# Nanobody variants against a Burkholderiaceae DUF3717 domain-containing protein

Target sequence: MNTGTILSIDQLERAINIWRARQPSVEGDPILCREARVLAEPYALMILSRETQIDAAHLSDTQRAAFDGAFSR

Starting nanobody (both chains numbered sequentially): EVQVVESGGGLVQPGGSLRLSCAASGFSSGFSNVSLGWYRQAPGNQHERVAIIQDSGRTYYPDSVKGRFTISRDNAKNTGYLQMNSLKSEDTAVYYCAAHSIPEIGPPYWGQGTQVTVSS

Here is the predicted structure of the unmutated complex.
């Protein structure tokens, strides 16, 4: 039995967009900020797996911190 | 403009091998930021995922093909590959490649598909 929080793909999209809004591209950096980049990996996997939910336990500590940080202010 | 084009399909006998190619171009962030997936659909069935390779190089396979199929990528050629070994009649399907690029949000870009037929 899997235990832990279930995250939806919509929550992951929202977290990525929150980080992008907080840390827009700086001159000379055409890619996502660090937090958005670490979240983009599980997001891409969900997109390609055609899964709308993921167990938060499958995220790395870094990915989980980035997700939680999007909703903390 | 983004283009995703599969090639390499064909007719093969059971036990045989094929290598499919997925050429993905036109992504503004470059192919190194692209993750690829291979899917198949036989008549009357839903799409089945058969392999994923992320931009990091990490791979994922369902049990139905694990050990027989290998996904790989060559970033210098903007191309991903699906090596299919020990083919069975149940592997007969149209095979599709899909590409998703960081930082995009939303569905992947799909190719038009390539037919693989495994028949004696």
């Amino acid at each position: 039995m899997n235990t832990g929080t279930i995250l939806s793909i919509d929550q992951l999209e929202r977290a990525i967009n929150i980080w992008r809004a907080r840390q827009p591209s700086v001159e000379g950096d055409p890619i996502l900020c660090r937090e958005a980049r670490v979240l983009a990996e599980p997001y891409a996997l969900m997109i390609l797996s055609r899964e709308t939910q993921i167990d938060a336990a499958h995220l790395s500590d870094t990915q989980r911190a980035a997700f939680d940080g999007a909703f903390s202010r | 403009e983004v283009q995703v084009v599969e090639s390499g399909g064909g007719l093969v006998q059971p036990g045989g091998s094929l290598r499919l190619s997925c050429a993905a171009s036109g992504f503004s962030s470059g192919f190194s930021n692209v993750s690829l997936g291979w899917y198949r659909q036989a008549p009357g069935n839903q799409h089945e995922r058969v392999a994923i390779i992320q931009d990091s190089g990490r791979t994922y396979y369902p049990d139905s093909v694990k050990g027989r199929f290998t996904i790989s990528r060559d970033n210098a050629k903007n191309t991903g590959y699906l090596q299919m070994n020990s083919l069975k009649s149940e592997d007969t399907a149209v095979y599709y490649c899909a590409a998703h690029s960081i930082p995009e949000i939303g569905p992947p870009y799909w190719g038009q598909g390539t037919q693989v037929t495994v028949s004696s």

All complexes here are modelled, and the binding outcomes are predicted from them rather than measured.

## Q54R+E104L

Variant Q54R+E104L gives a large loss in predicted affinity against the starting design, our first reference. In that design, binder Q54 in CDR2 hydrogen-bonds to the backbone of target E41, while binder E104 in CDR3 only grazes target Y43. The variant cannot be placed reliably on the target, so its contacts are unknown and neither edit can be blamed alone.

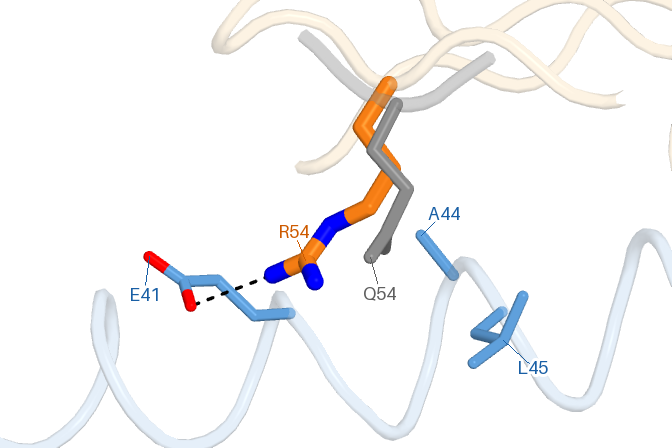
Q54R beside target E41, A44 and L45, with the old side chain gray, the new one orange and target residues blue. Only one of the repeated predictions is pictured each time, with dashes for its possible hydrogen bonds; a bond that most other predictions lack is treated as absent in the text.

## R58Y

The R58Y variant underperforms the reference in predicted binding. Binder R58, in CDR2, forms a salt bridge with target E41. Although the variant has no trustworthy pose, tyrosine is uncharged, so losing that charge pair is a plausible cause.

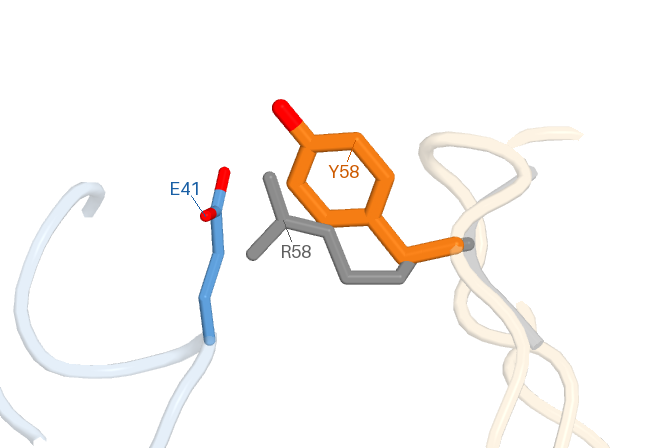
R58Y beside target E41.

## S56R

After S56R, the binder is expected to bind about as before, and the reference stands. Serine at this CDR2 position just brushes target E41, whereas arginine lies close to target R37. Repulsion between the two arginines may offset any attraction to E41.

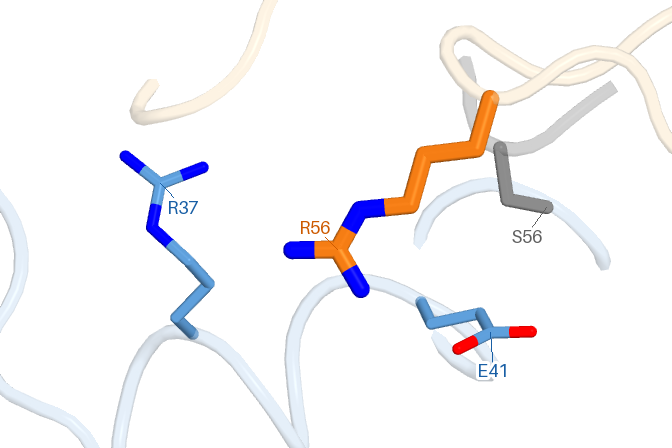
S56R with target R37 and E41.

## H100Y+I102L

The computed result for H100Y+I102L is weaker binding. Both CDR3 positions keep their partners: residue 100 lies against target Y43, A44, I47 and L48, and residue 102 against target L32 and A40. In the framework, binder W110 gains contact with target R50, while binder R49 loses its hydrogen bond to the backbone of target S49. That trade suggests a shift in fit but does not clearly explain the loss.

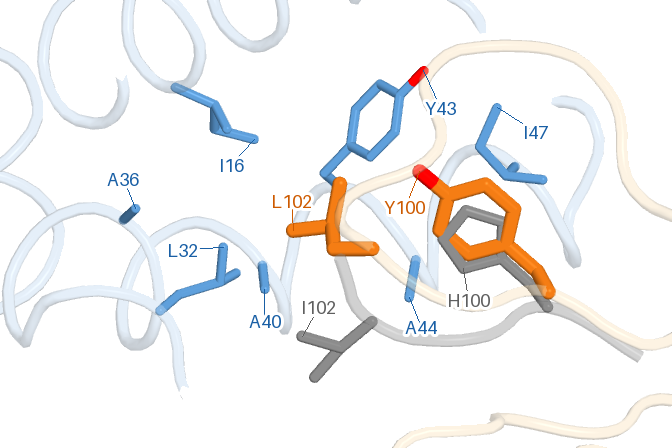
H100Y+I102L among target I16, L32, A36, A40, Y43, A44 and I47.

## I52F+G106H

I52F+G106H is a large predicted loss for binding. Binder I52, in CDR2, rests on target L45, L48 and S49, and the backbone of binder G106, in CDR3, hydrogen-bonds to target Y43. Both edits add bulk where the chains already meet, so either might cause crowding, though there is no dependable model of the variant to check.

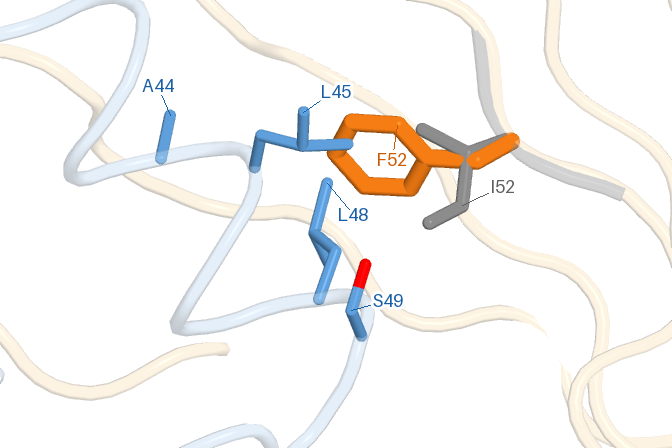
I52F, overlaid on the reference pose, with target A44, L45, L48 and S49.

## P103F+I105L

Relative to the reference, P103F+I105L is predicted to be beneficial for binding. In CDR3, F103 keeps proline's backbone hydrogen bond to target R20 and extends its packing from target L32 to P30 and I31 as well. Binder L105 meets target E13, I16 and Y43, as isoleucine does, while binder I102 loses contact with target L32 and A40.

The aromatic ring's broader cover of a nonpolar target loop may explain the gain, but neither edit is tested alone. Both carry forward in the new reference.

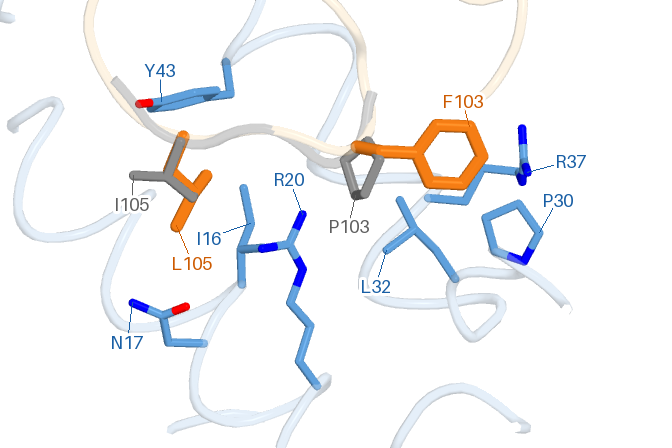
P103F+I105L among target I16, N17, R20, P30, L32, R37 and Y43.

## L36Y+G37H

Variant L36Y+G37H brings a steep drop in predicted affinity. In the reference, both CDR1 residues make only glancing contact with target L48, and the variant yields no reliable complex. Light contact need not mean spare room: larger residues here might disturb the nanobody's own packing.

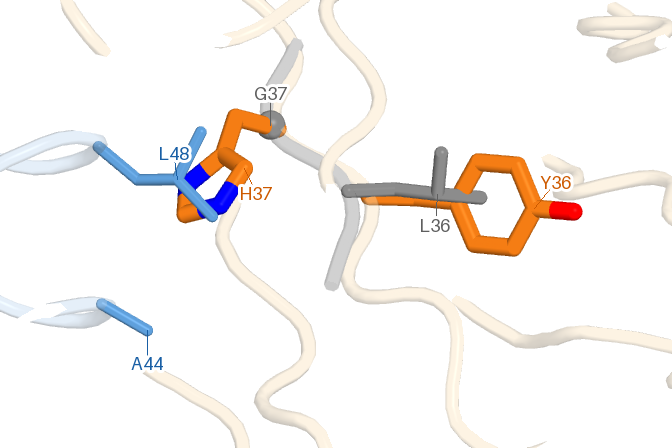
L36Y+G37H, overlaid on the reference pose, with target A44 and L48.

## I52E+F103Y

The I52E+F103Y variant falls far short of the reference in predicted binding, and its pose is uncertain. Glutamate puts a charge where binder I52 meets target L45, L48 and S49, and burying a charge against leucines is generally costly. Tyrosine adds a hydroxyl to the ring that covers target P30, I31 and L32, and could also contribute.

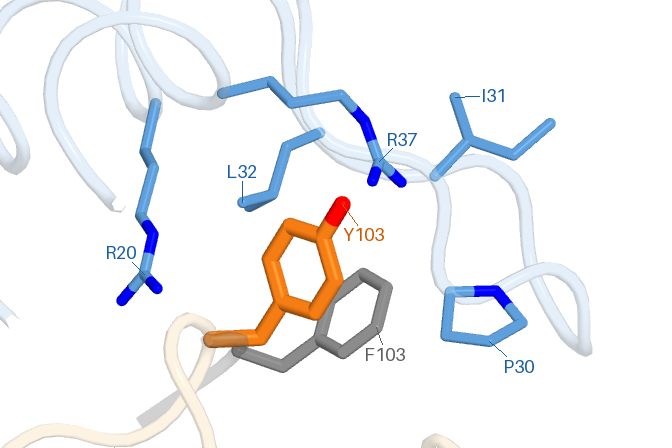
F103Y, overlaid on the reference pose, with target R20, P30, I31, L32 and R37.

## I52Y

After I52Y, the binder is predicted to bind much more loosely. No credible pose shows what replaces isoleucine's packing against target L45, L48 and S49, but this single edit isolates the position. Together with the variants containing phenylalanine and glutamate, it suggests that the site suits a compact, nonpolar side chain.

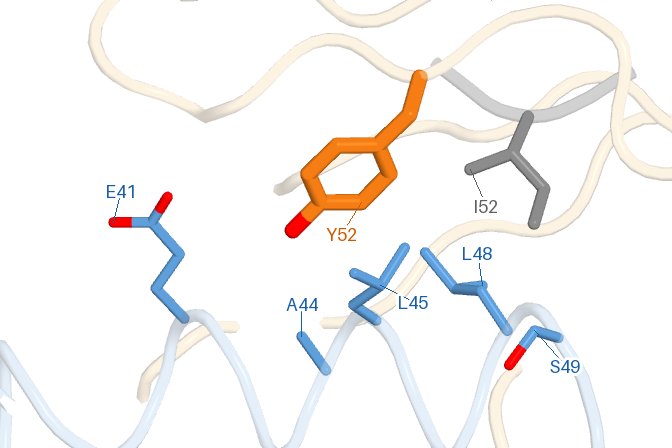
I52Y with target E41, A44, L45, L48 and S49.

## H100V+G106L

Computed binding for H100V+G106L is far weaker. Binder H100 spans target Y43, A44, I47 and L48, whereas the shorter valine reaches only L48. Binder L106 loses glycine's backbone hydrogen bond to target Y43 and finds no lasting contact, and neighbouring L105 slips off target E13. CDR3 appears to lose much of its hold on the target helices, although the two edits' effects cannot be separated.

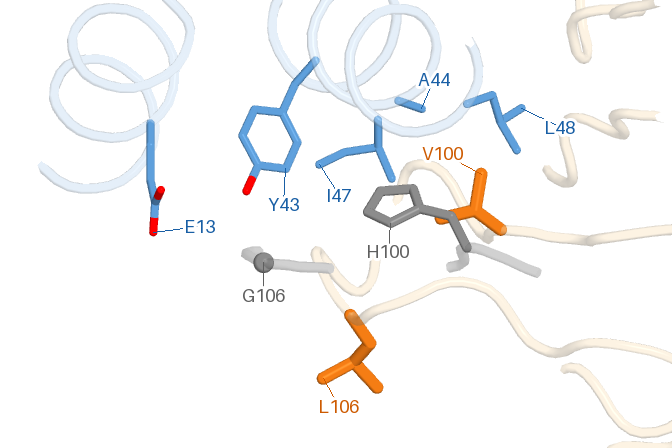
H100V+G106L with target E13, Y43, A44, I47 and L48.

## S35N+P108Y

S35N+P108Y is a heavy loss for predicted binding. Binder S35, in CDR1, skims target A44 and L48, and binder P108, in CDR3, sits against target I47. Proline also restricts the backbone, so replacing it may alter the loop's shape. With the variant's pose unresolved, this remains conjecture.

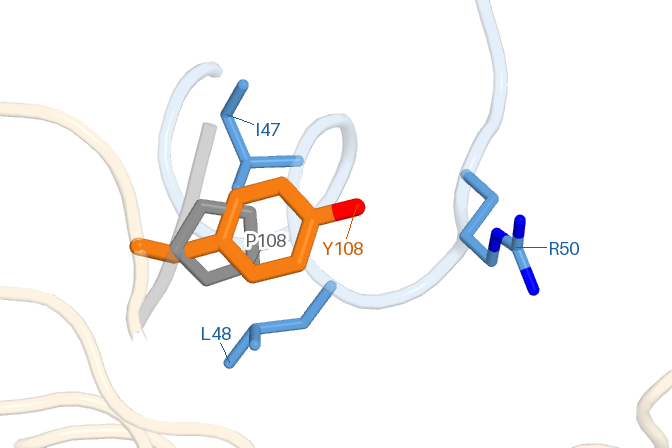
P108Y, overlaid on the reference pose, with target I47, L48 and R50.

## H100W+P108M

Compared with the reference, H100W+P108M is expected to be very detrimental to binding. Both original residues touch target I47, and H100 also lies along target Y43, A44 and L48. Tryptophan may be too large for that space, or methionine too flexible to stand in for proline. The modelled complex is too uncertain to tell.

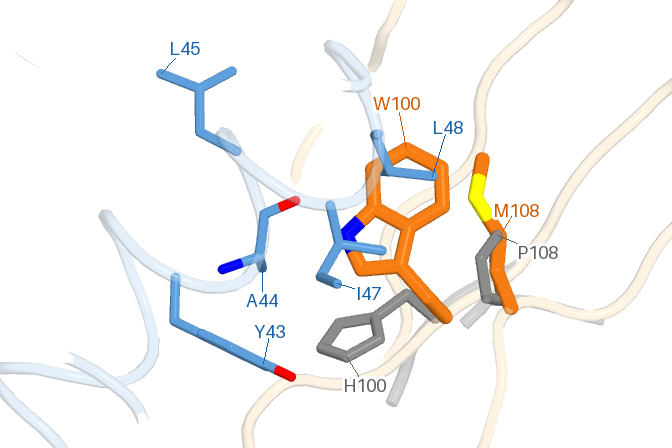
H100W+P108M, overlaid on the reference pose, with target Y43, A44, L45, I47 and L48.

## S35L+P108M

Variant S35L+P108M shows a large loss of predicted affinity and no well-defined pose. Leucine adds bulk where serine lightly meets target A44 and L48, and methionine replaces the proline against target I47. Every variant lacking binder P108 fares badly, but each carries a second edit, so proline's importance is only suggested.

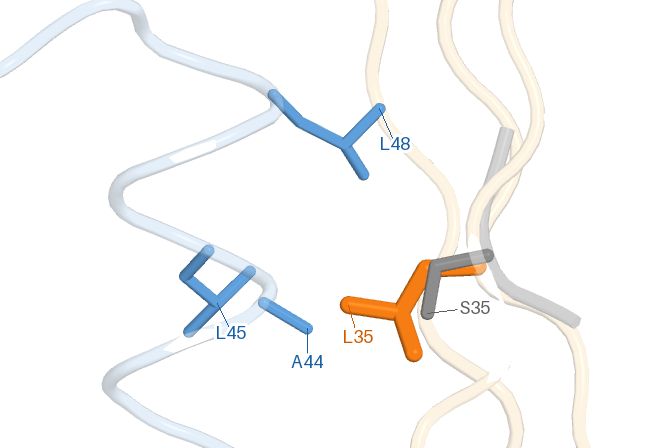
S35L with target A44, L45 and L48.

## S35M+L105Y

In predicted binding, the S35M+L105Y variant trails the reference by a wide margin. Methionine lengthens the side chain near target A44 and L48, and tyrosine puts a ring where leucine fits against target E13, I16 and Y43. Either could overfill its site, but the new contacts cannot be established, and binder S35 is never edited alone.

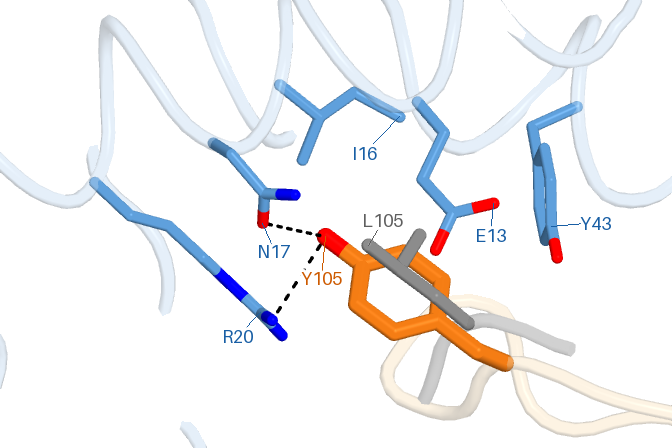
L105Y with target E13, I16, N17, R20 and Y43.

## D55F

After D55F, the binder is predicted to bind more tightly. Aspartate at this CDR2 position has no persistent target contact, whereas phenylalanine lies against target A40 and E41. Other contacts appear too: binder N33 hydrogen-bonds to target R37, binder Q54 packs against target E41, and binder S56 hydrogen-bonds to that same glutamate.

The edit plausibly helps both by covering helix surface and by removing a negative charge near E41. F55 joins F103 and L105 in the reference.

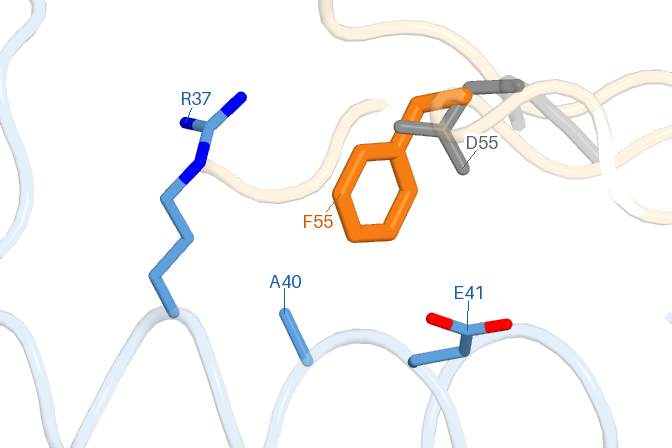
D55F with target R37, A40 and E41.

## Q54L+S56T

For Q54L+S56T, the computed outcome is tighter binding. Binder L54 gives up glutamine's hydrogen bond to the backbone of target E41, but spreads its packing from E41 to target A44 and L45. Binder T56 keeps serine's hydrogen bond to E41 and, with an extra methyl group, also packs against it. The added nonpolar contact probably outweighs the lost bond, and the two edits are kept together.

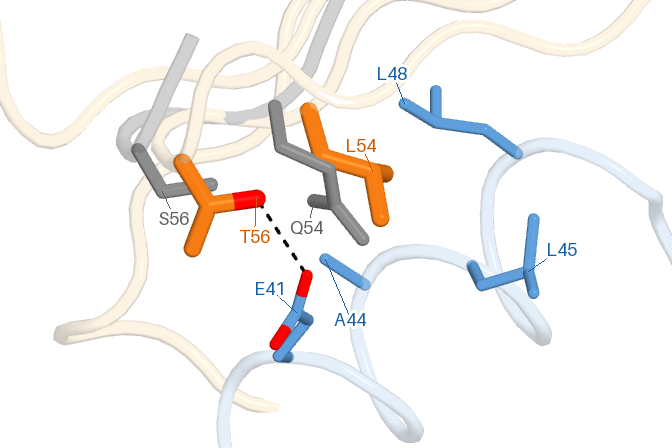
Q54L+S56T with target E41, A44, L45 and L48.

## What this target wants from a binder

The best design overall is Q54L+D55F+S56T+P103F+I105L. It is predicted to bind far better than the start, and its interface is modelled with confidence.

Final sequence: EVQVVESGGGLVQPGGSLRLSCAASGFSSGFSNVSLGWYRQAPGNQHERVAIILFTGRTYYPDSVKGRFTISRDNAKNTGYLQMNSLKSEDTAVYYCAAHSIFELGPPYWGQGTQVTVSS

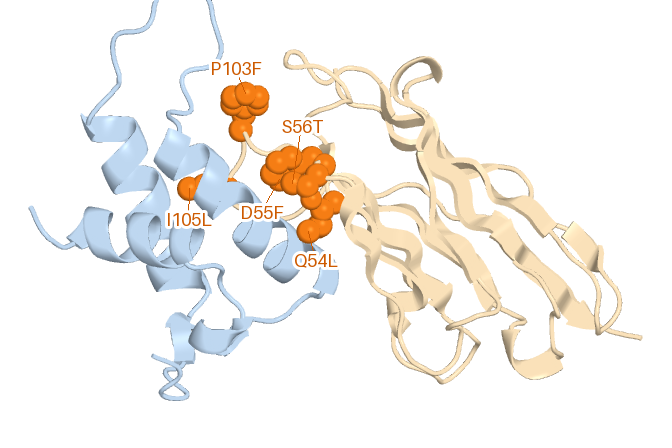
The whole final complex, with the target pale blue, the binder pale orange and side chains that differ from the start as orange spheres.

The predictions favor nonpolar cover of the target helix from A40 to S49, with polar partners for its E41. In CDR2, this means a compact I52, an aliphatic L54 and aromatic F55 and Y60, alongside a hydroxyl at 56 and a positive charge at 58. Binder N33, Y39 and H47 add hydrogen bonds to target R37, the L48 backbone and R50, respectively.

In CDR3, they favor histidine at 100 against target Y43, A44 and I47, and the pairing of F103, over target P30 and L32, with L105, against target E13, I16 and Y43. Binder I102 again touches target L32 and A40 in the final model. Binder G106 keeps its backbone bond to target Y43, and binder P108 rests on target I47 and L48.

The clearest things to avoid are tyrosine in place of binder I52 or R58, each tested alone. With less certainty, because the edits come in pairs, the predictions also disfavor a charge at binder position 52 or 54, extra bulk at 35 to 37 or 105, and replacement of H100, G106 or P108.